Interviewer: The target is the sulfurtransferase complex subunit TusB from Zhongshania: MRLHILNSPESLSRCQSLLVETDSLIFIEDAAVLACRQLSGVNADISLYALDDDLKRRGIIAASNVNAVTMEEFVDLCAEHSQCLSW

The starting design is a 90-residue minibinder: HRRYRSEVRVYREGRSGPYRGLVLAYELDRPVPEEDQAFIEDVEAPVEVTINFVGRIIIVIVRYDPNSPRERREARRAMEEIDERIRALL

The predicted pose of the binder on its target:
Amino acid sequence: MRLHILNSPESLSRCQSLLVETDSLIFIEDAAVLACRQLSGVNADISLYALDDDLKRRGIIAASNVNAVTMEEFVDLCAEHSQCLSW
Amino acid sequence: HRRYRSEVRVYREGRSGPYRGLVLAYELDRPVPEEDQAFIEDVEAPVEVTINFVGRIIIVIVRYDPNSPRERREARRAMEEIDERIRALL
């Protein structure tokens, strides 16, 4: 199971074809805008996260299926996944 | 400013399947350019080291076999060296 770290809205298109249902996505920085969007073509079983500080900094309210996390929780996610990939 | 400023530093040790992982994350005030990435990455270790540069965030993961005292020592040594290289830029 892999954690995909996205830091721009364009990052999703770069990793989308590689996603498997056991993977997770985390939206940081400018990718936080993805947390309030409907993500076409993303398997519903994929876990979705967003860094809470980035959401707040941008005034974004995450969709109910996106888990807002602290920096500490983000690091815990990195430790729990077998691989972390940045896009 | 010509140097980075660290806004957040988090360090954790966690379980990653059959291995343990040391994870160090820095959030800086600006992204790390390629030459500084190369400086941080210039580490050799007999354990798996992954360093991700994602915008202003540096994520360092060092994985080791928890049943190997040698791998544990090498993992901690590698993490300490990487942390020292990051701090040299701050």

How does it sit?

Designer: Every structure and binding outcome here is computed from models of the complex, not measured. The binder lays four strands against the target. Its V8, V10, V23, I57 and I59 cover a helical patch formed by target M71, F74, V75, C78 and A79, while its V54 nestles among target I5, N7, I28 and S86. Binder R12 and R56 form salt bridges with target D76 and E29, respectively.

Interviewer: What is the expected outcome of the binder mutations G14->I + S16->I + A25->Y + G55->R?

Designer: Probably greatly diminished binding. Originally, S16 hydrogen-bonds to the backbone of target H81, and the other three only graze the target. All four gain bulk, so crowding is plausible, but the modelled placement is too uncertain to tell. The start remains our reference, the best design so far.

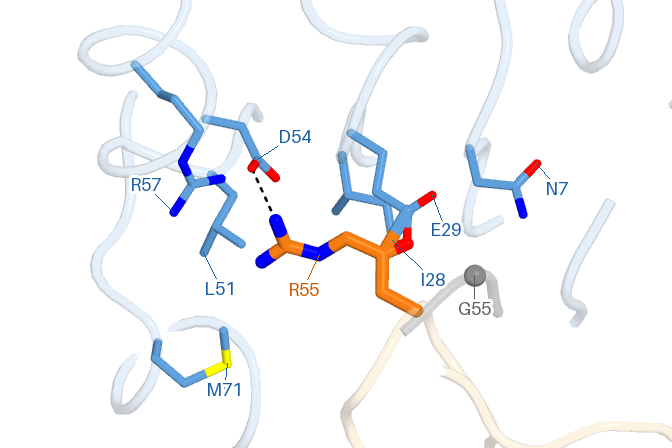
Binder G55->R, with the old residue gray and the new orange, beside target N7, I28, E29, L51, D54, R57 and M71 in blue. In every panel, a dashed line is a polar contact in that particular model; the description keeps to bonds found in a majority of the models.

Interviewer: Does the I61->L design lose affinity?

Designer: No, predicted affinity is preserved. On the fourth strand, isoleucine rests against target C84, and the equally hydrophobic leucine also reaches target C78. That brings no clear benefit, so the reference stays.

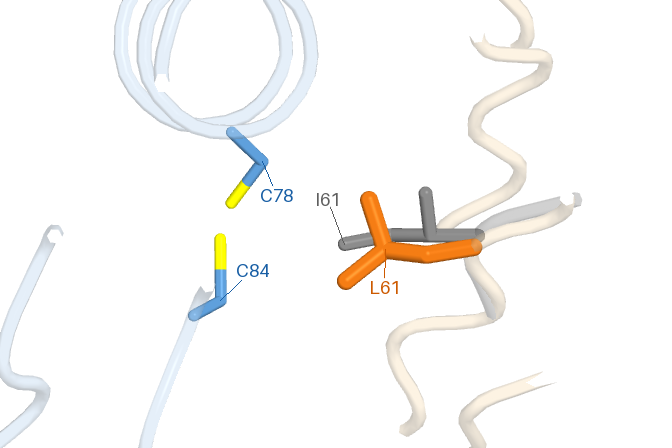
I61->L with target C78 and C84.

Interviewer: Is S16->P + G55->E stronger or weaker than the reference?

Designer: Weaker, by prediction. Proline gives up serine's hydrogen bond to target H81. In the loop, E55 gains one to target N7, but neighboring binder R56 loses its backbone bond to target E29. The loop may need glycine's flexibility, though either mutation could be responsible.

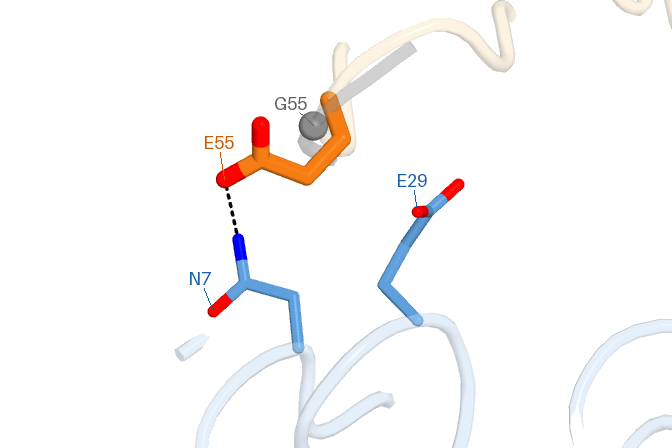
G55->E with target N7 and E29.

Interviewer: Can I order S16->A + I82->V without worrying about losing binding?

Designer: Yes, binding is predicted to improve, making this the new reference. Alanine drops the bond to target H81 and merely brushes target residues 79 to 82, so that bond seems dispensable. Binder position 82, in the second helix, has no lasting target contact either way. The contacts don't explain the gain.

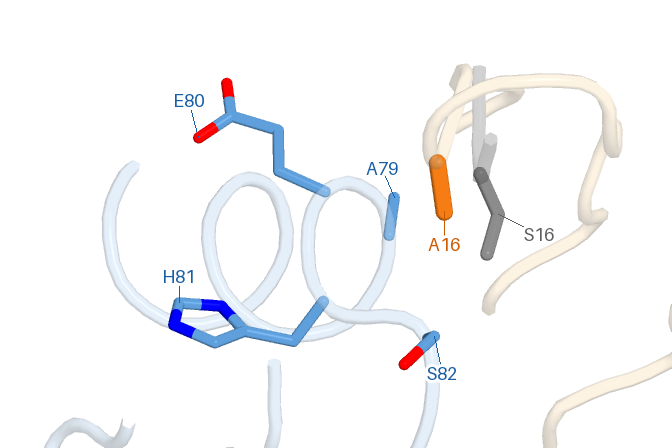
S16->A with target A79, E80, H81 and S82.

Interviewer: So if I introduce A16->L + N52->S + I59->N + R63->F, does binding go down?

Designer: Yes, predicted binding drops sharply, and no reliable pose emerges. In the reference, N52 hydrogen-bonds to target S86, I59 lies against target F74 and C78, and R63 bonds to the target backbone. A polar asparagine may suit that hydrophobic patch poorly, and phenylalanine's ring cannot donate arginine's bonds.

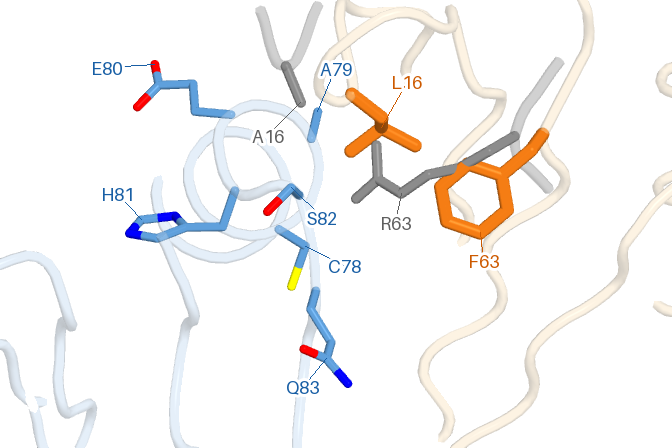
A16->L + R63->F with target C78 through Q83.

Interviewer: Is E27->R going to bind the target worse?

Designer: No, better in the model, and it becomes the reference. On the second strand, glutamate pairs with target R57, whereas arginine forms a salt bridge with target D53. The new pairing apparently more than repays the cost of sitting near the target's positive R57.

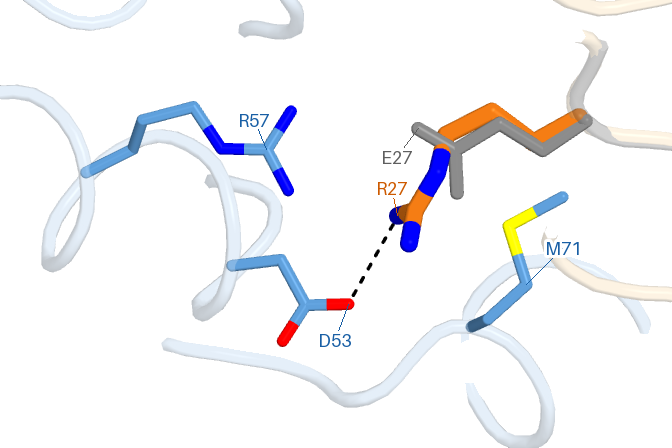
E27->R with target D53, R57 and M71.

Interviewer: What should I expect from V8->I + R27->H + V54->K + R63->K?

Designer: Much weaker predicted binding. I8 still touches target M71, but H27 trades the bridge to target D53 for a hydrogen bond to target R57. K54 loses target I5 and brings charge into a partly hydrophobic site. K63 bonds to the target backbone at S82 instead of C78, A79 and H81. These costs may add up.

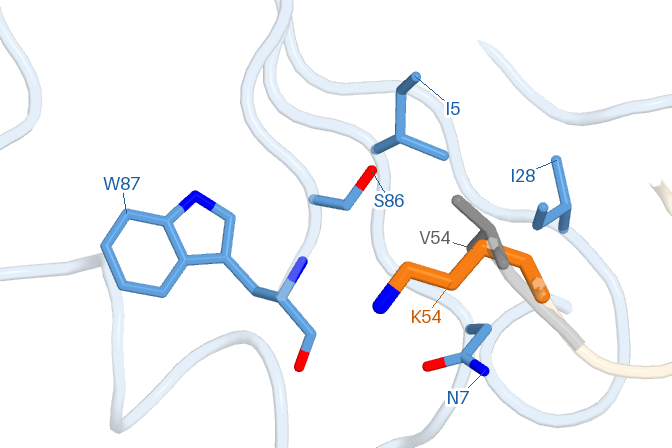
V54->K with target I5, N7, I28, S86 and W87.

Interviewer: Does R15->Y + R63->L lose affinity?

Designer: Yes, the computed loss is large. Position 15 only skims target A79 and E80 with either side chain. The likelier cause is L63, which cannot replace arginine's hydrogen bonds to the target backbone where the helix ends.

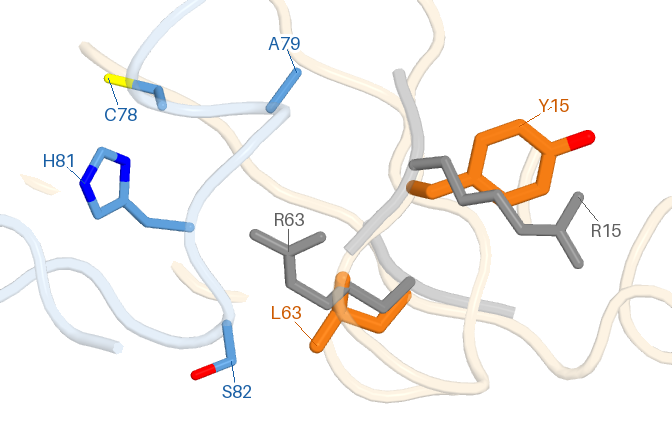
R15->Y + R63->L with target C78, A79, H81 and S82.

Interviewer: Is G14->Y + A16->I + R27->W + R63->N a stronger or weaker binder?

Designer: Far weaker, as modelled. Y14 gains a hydrogen bond to target D76, I16 meets target A79, and W27 covers target L51, M71 and F74. However, the bridge to target D53 disappears, as do the hydrogen bonds from binder positions 52 and 63. Extra hydrophobic contact apparently doesn't compensate.

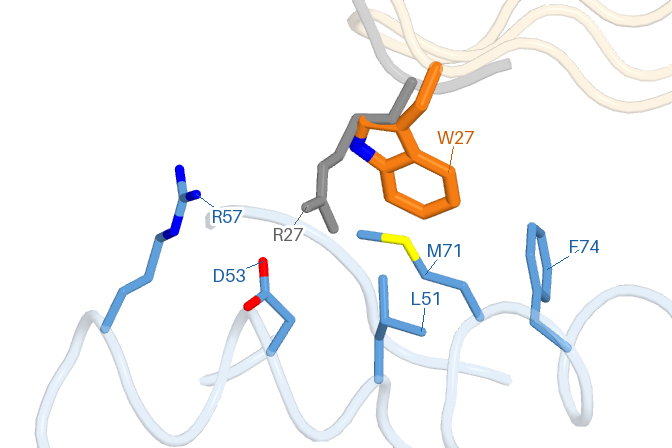
R27->W with target L51, D53, R57, M71 and F74.

Interviewer: Can I order A25->L + N52->D without risking binding?

Designer: No, binding is expected to fall. L25 reaches from the second strand onto target M71, F74 and V75, but binder V10, V54 and I57 each lose a contact, perhaps because the added bulk shifts the sheet. D52 also loses asparagine's bond to target S86, so the cause is unresolved.

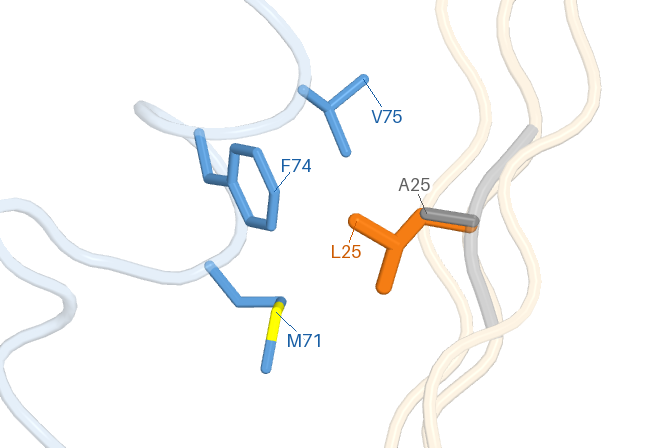
A25->L with target M71, F74 and V75.

Interviewer: If I introduce G21->Q + P33->L, does binding go down?

Designer: No, predicted binding goes up, and both join the reference. Where glycine on the second strand hardly reaches target A79, glutamine's amide hydrogen-bonds to the backbone of target C78, A79 and H81. Binder R63 gives up its bonds to target C78 and H81. Loop position 33 stays off the interface, so Q21 is the likelier contributor, though it isn't tested alone.

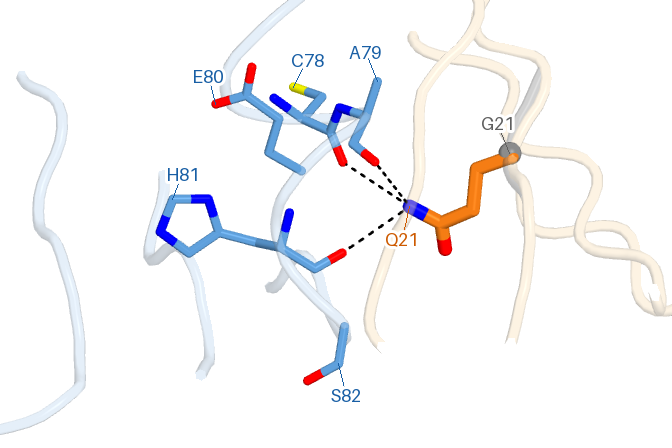
G21->Q with target C78 through S82.

Interviewer: Is P46->G going to bind worse?

Designer: No, about equally, the prediction says. Neither rigid proline nor flexible glycine engages the target from this loop, and the reference is unchanged.

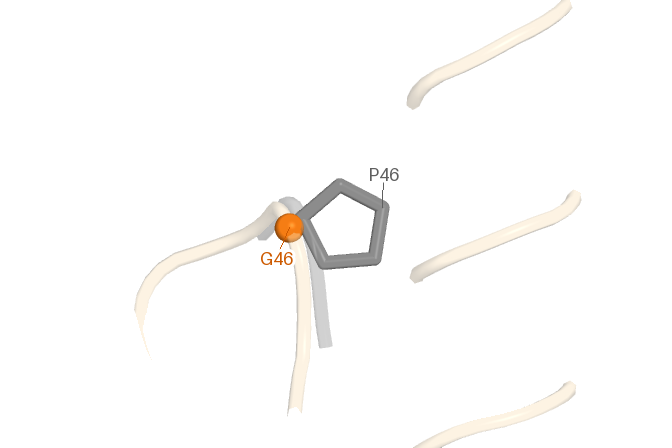
P46->G, with no target residue close enough to draw.

Interviewer: What is the expected outcome of R12->P + A16->R?

Designer: Probably diminished binding. R12 lies along target E72 and V75 and pairs with target D76. Proline loses all of that and generally suits strands poorly. R16 finds no steady partner. Binder R56 also loses its bridge to target E29, although R27 gains one to target D54.

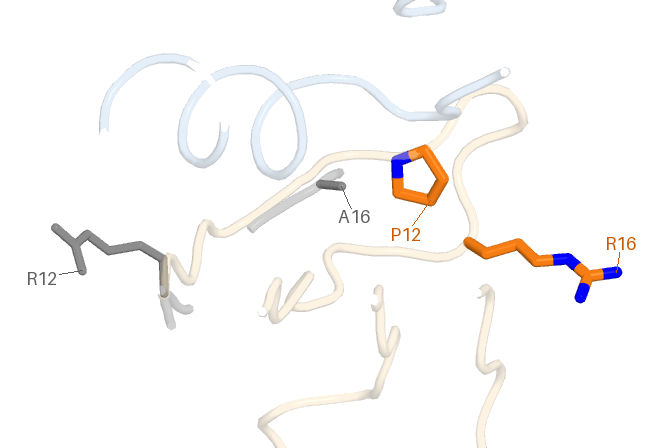
R12->P + A16->R, with the old binder laid onto the new pose and no target residue near enough to draw.

Interviewer: Does R12->E + F53->L lose affinity?

Designer: Yes, heavily, by prediction. E12 still touches target V75 but faces target D76 with a like charge, plausibly turning attraction into repulsion. Position 53 loses only a faint touch on target S86. Elsewhere, binder R56's backbone bond to target E29 and binder I57's contact with target M71 also go.

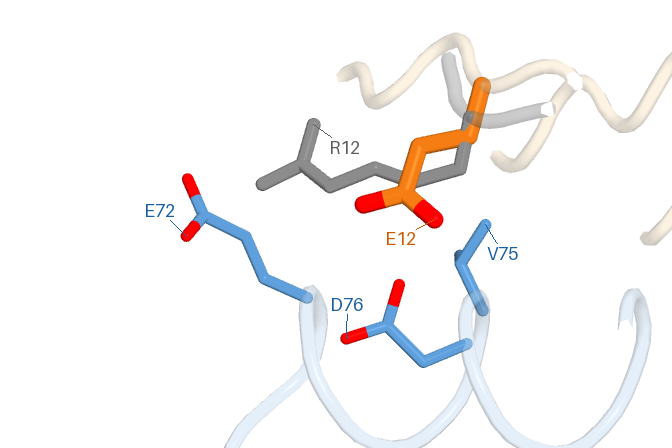
R12->E with target E72, V75 and D76.

Interviewer: Is E41->R + P46->G + E48->D + V60->P stronger or weaker than the reference?

Designer: Stronger in the model, so all four are carried forward. They sit in the first helix, a loop, and the third and fourth strands. None holds a target contact before or after, leaving the gain unexplained.

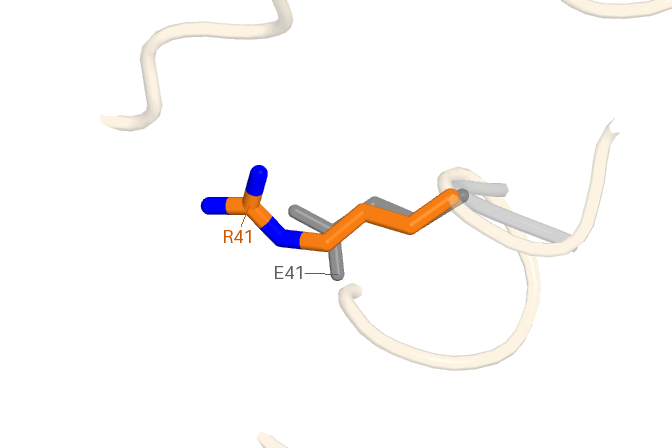
E41->R, with no target residue within drawing range.

Interviewer: Can I order R70->E + R77->E without losing binding?

Designer: Yes, predicted binding holds steady. Both charge reversals lie in the binder's second helix and have no target partner before or after, which probably explains the tolerance. The reference keeps its arginines.

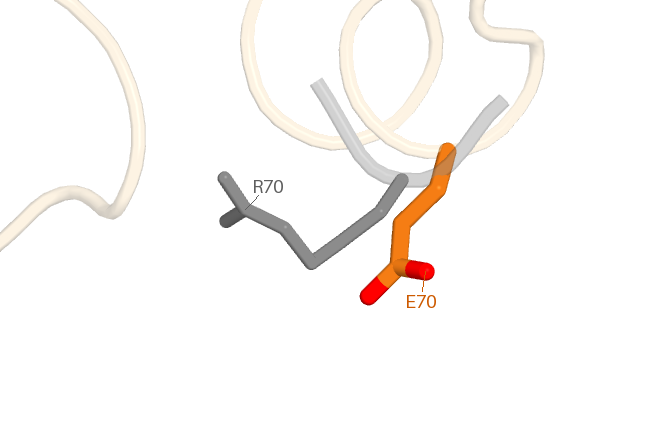
R70->E, with no target residue near enough to show.

Interviewer: So with Q21->R + R27->L, does binding go down?

Designer: Yes, the modelled drop is steep. R21 bonds to the backbone of target H81 and S82, losing glutamine's bonds to target C78 and A79. L27 cannot pair with target D53 and scarcely reaches target M71. Either loss could matter.

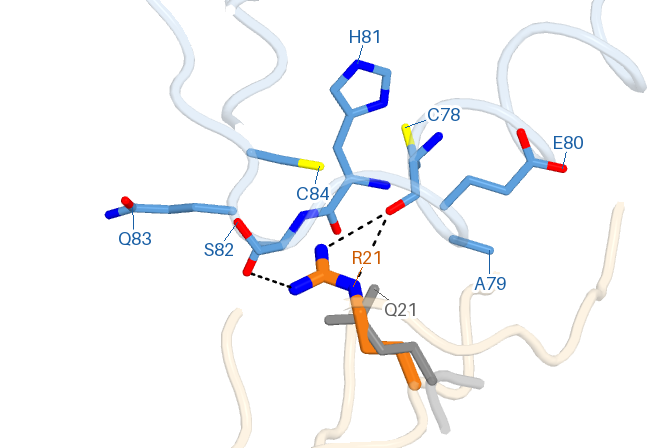
Q21->R with target C78 through C84.

Interviewer: Is R15->Q + I61->F going to bind worse?

Designer: Yes, it is predicted to be worse. Position 15 stays at the fringe, but F61 loses isoleucine's contact with target C84, and binder I59 comes off target C78, although I57 regains target F74. The aromatic ring may fit poorly where isoleucine and leucine both serve.

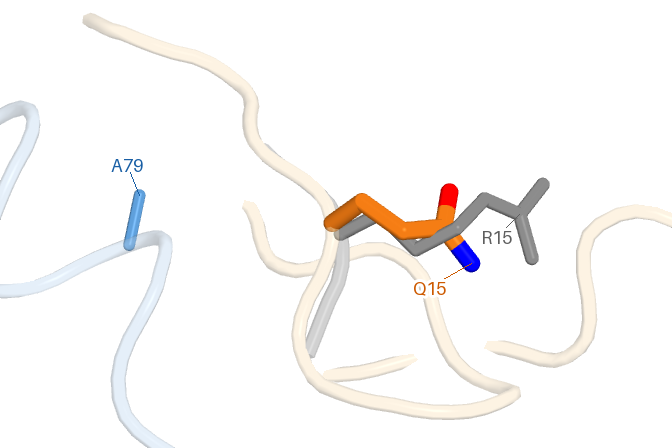
R15->Q with target A79.

Interviewer: Which design comes out best overall?

Designer: The one carrying S16->A + G21->Q + E27->R + P33->L + E41->R + P46->G + E48->D + V60->P + I82->V. Its interface is modelled with confidence, and it is predicted to bind far better than the start. Its sequence is: HRRYRSEVRVYREGRAGPYRQLVLAYRLDRPVLEEDQAFIRDVEAGVDVTINFVGRIIIPIVRYDPNSPRERREARRAMEEVDERIRALL

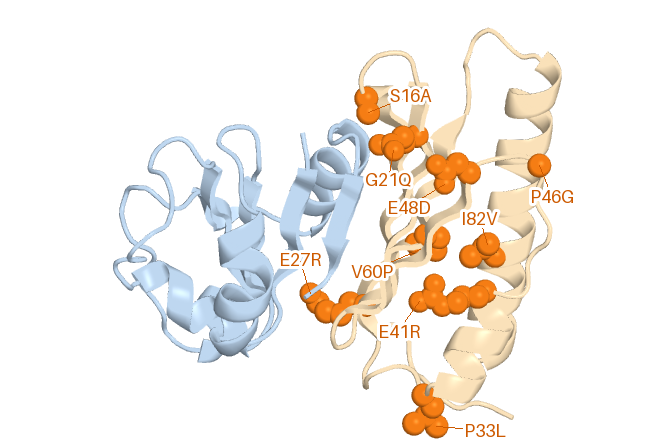
The final complex, with the target pale blue, the binder pale orange and side chains that differ from the start as orange spheres.

Interviewer: What does this target want from a binder?

Designer: The predictions favor a sheet with modest aliphatic side chains at binder positions 8, 10, 23, 57 and 59 over the target's hydrophobic helix face, valine at 54, and isoleucine or leucine at 61. Around that core they favor specific polar partners: binder R12 for target D76, R27 for target D53, the R56 backbone for target E29, and Q21 and R63 for the target backbone from C78 to S82.

They disfavor designs that replace binder R12, R27 or R63, put polar or charged groups at 54 or 59, or add bulk at 14, 25, 55 or 61. Those warnings come from combined mutations, and only E27->R shows a predicted gain on its own. Extra hydrophobic contact does not appear worth losing well-placed salt bridges and hydrogen bonds.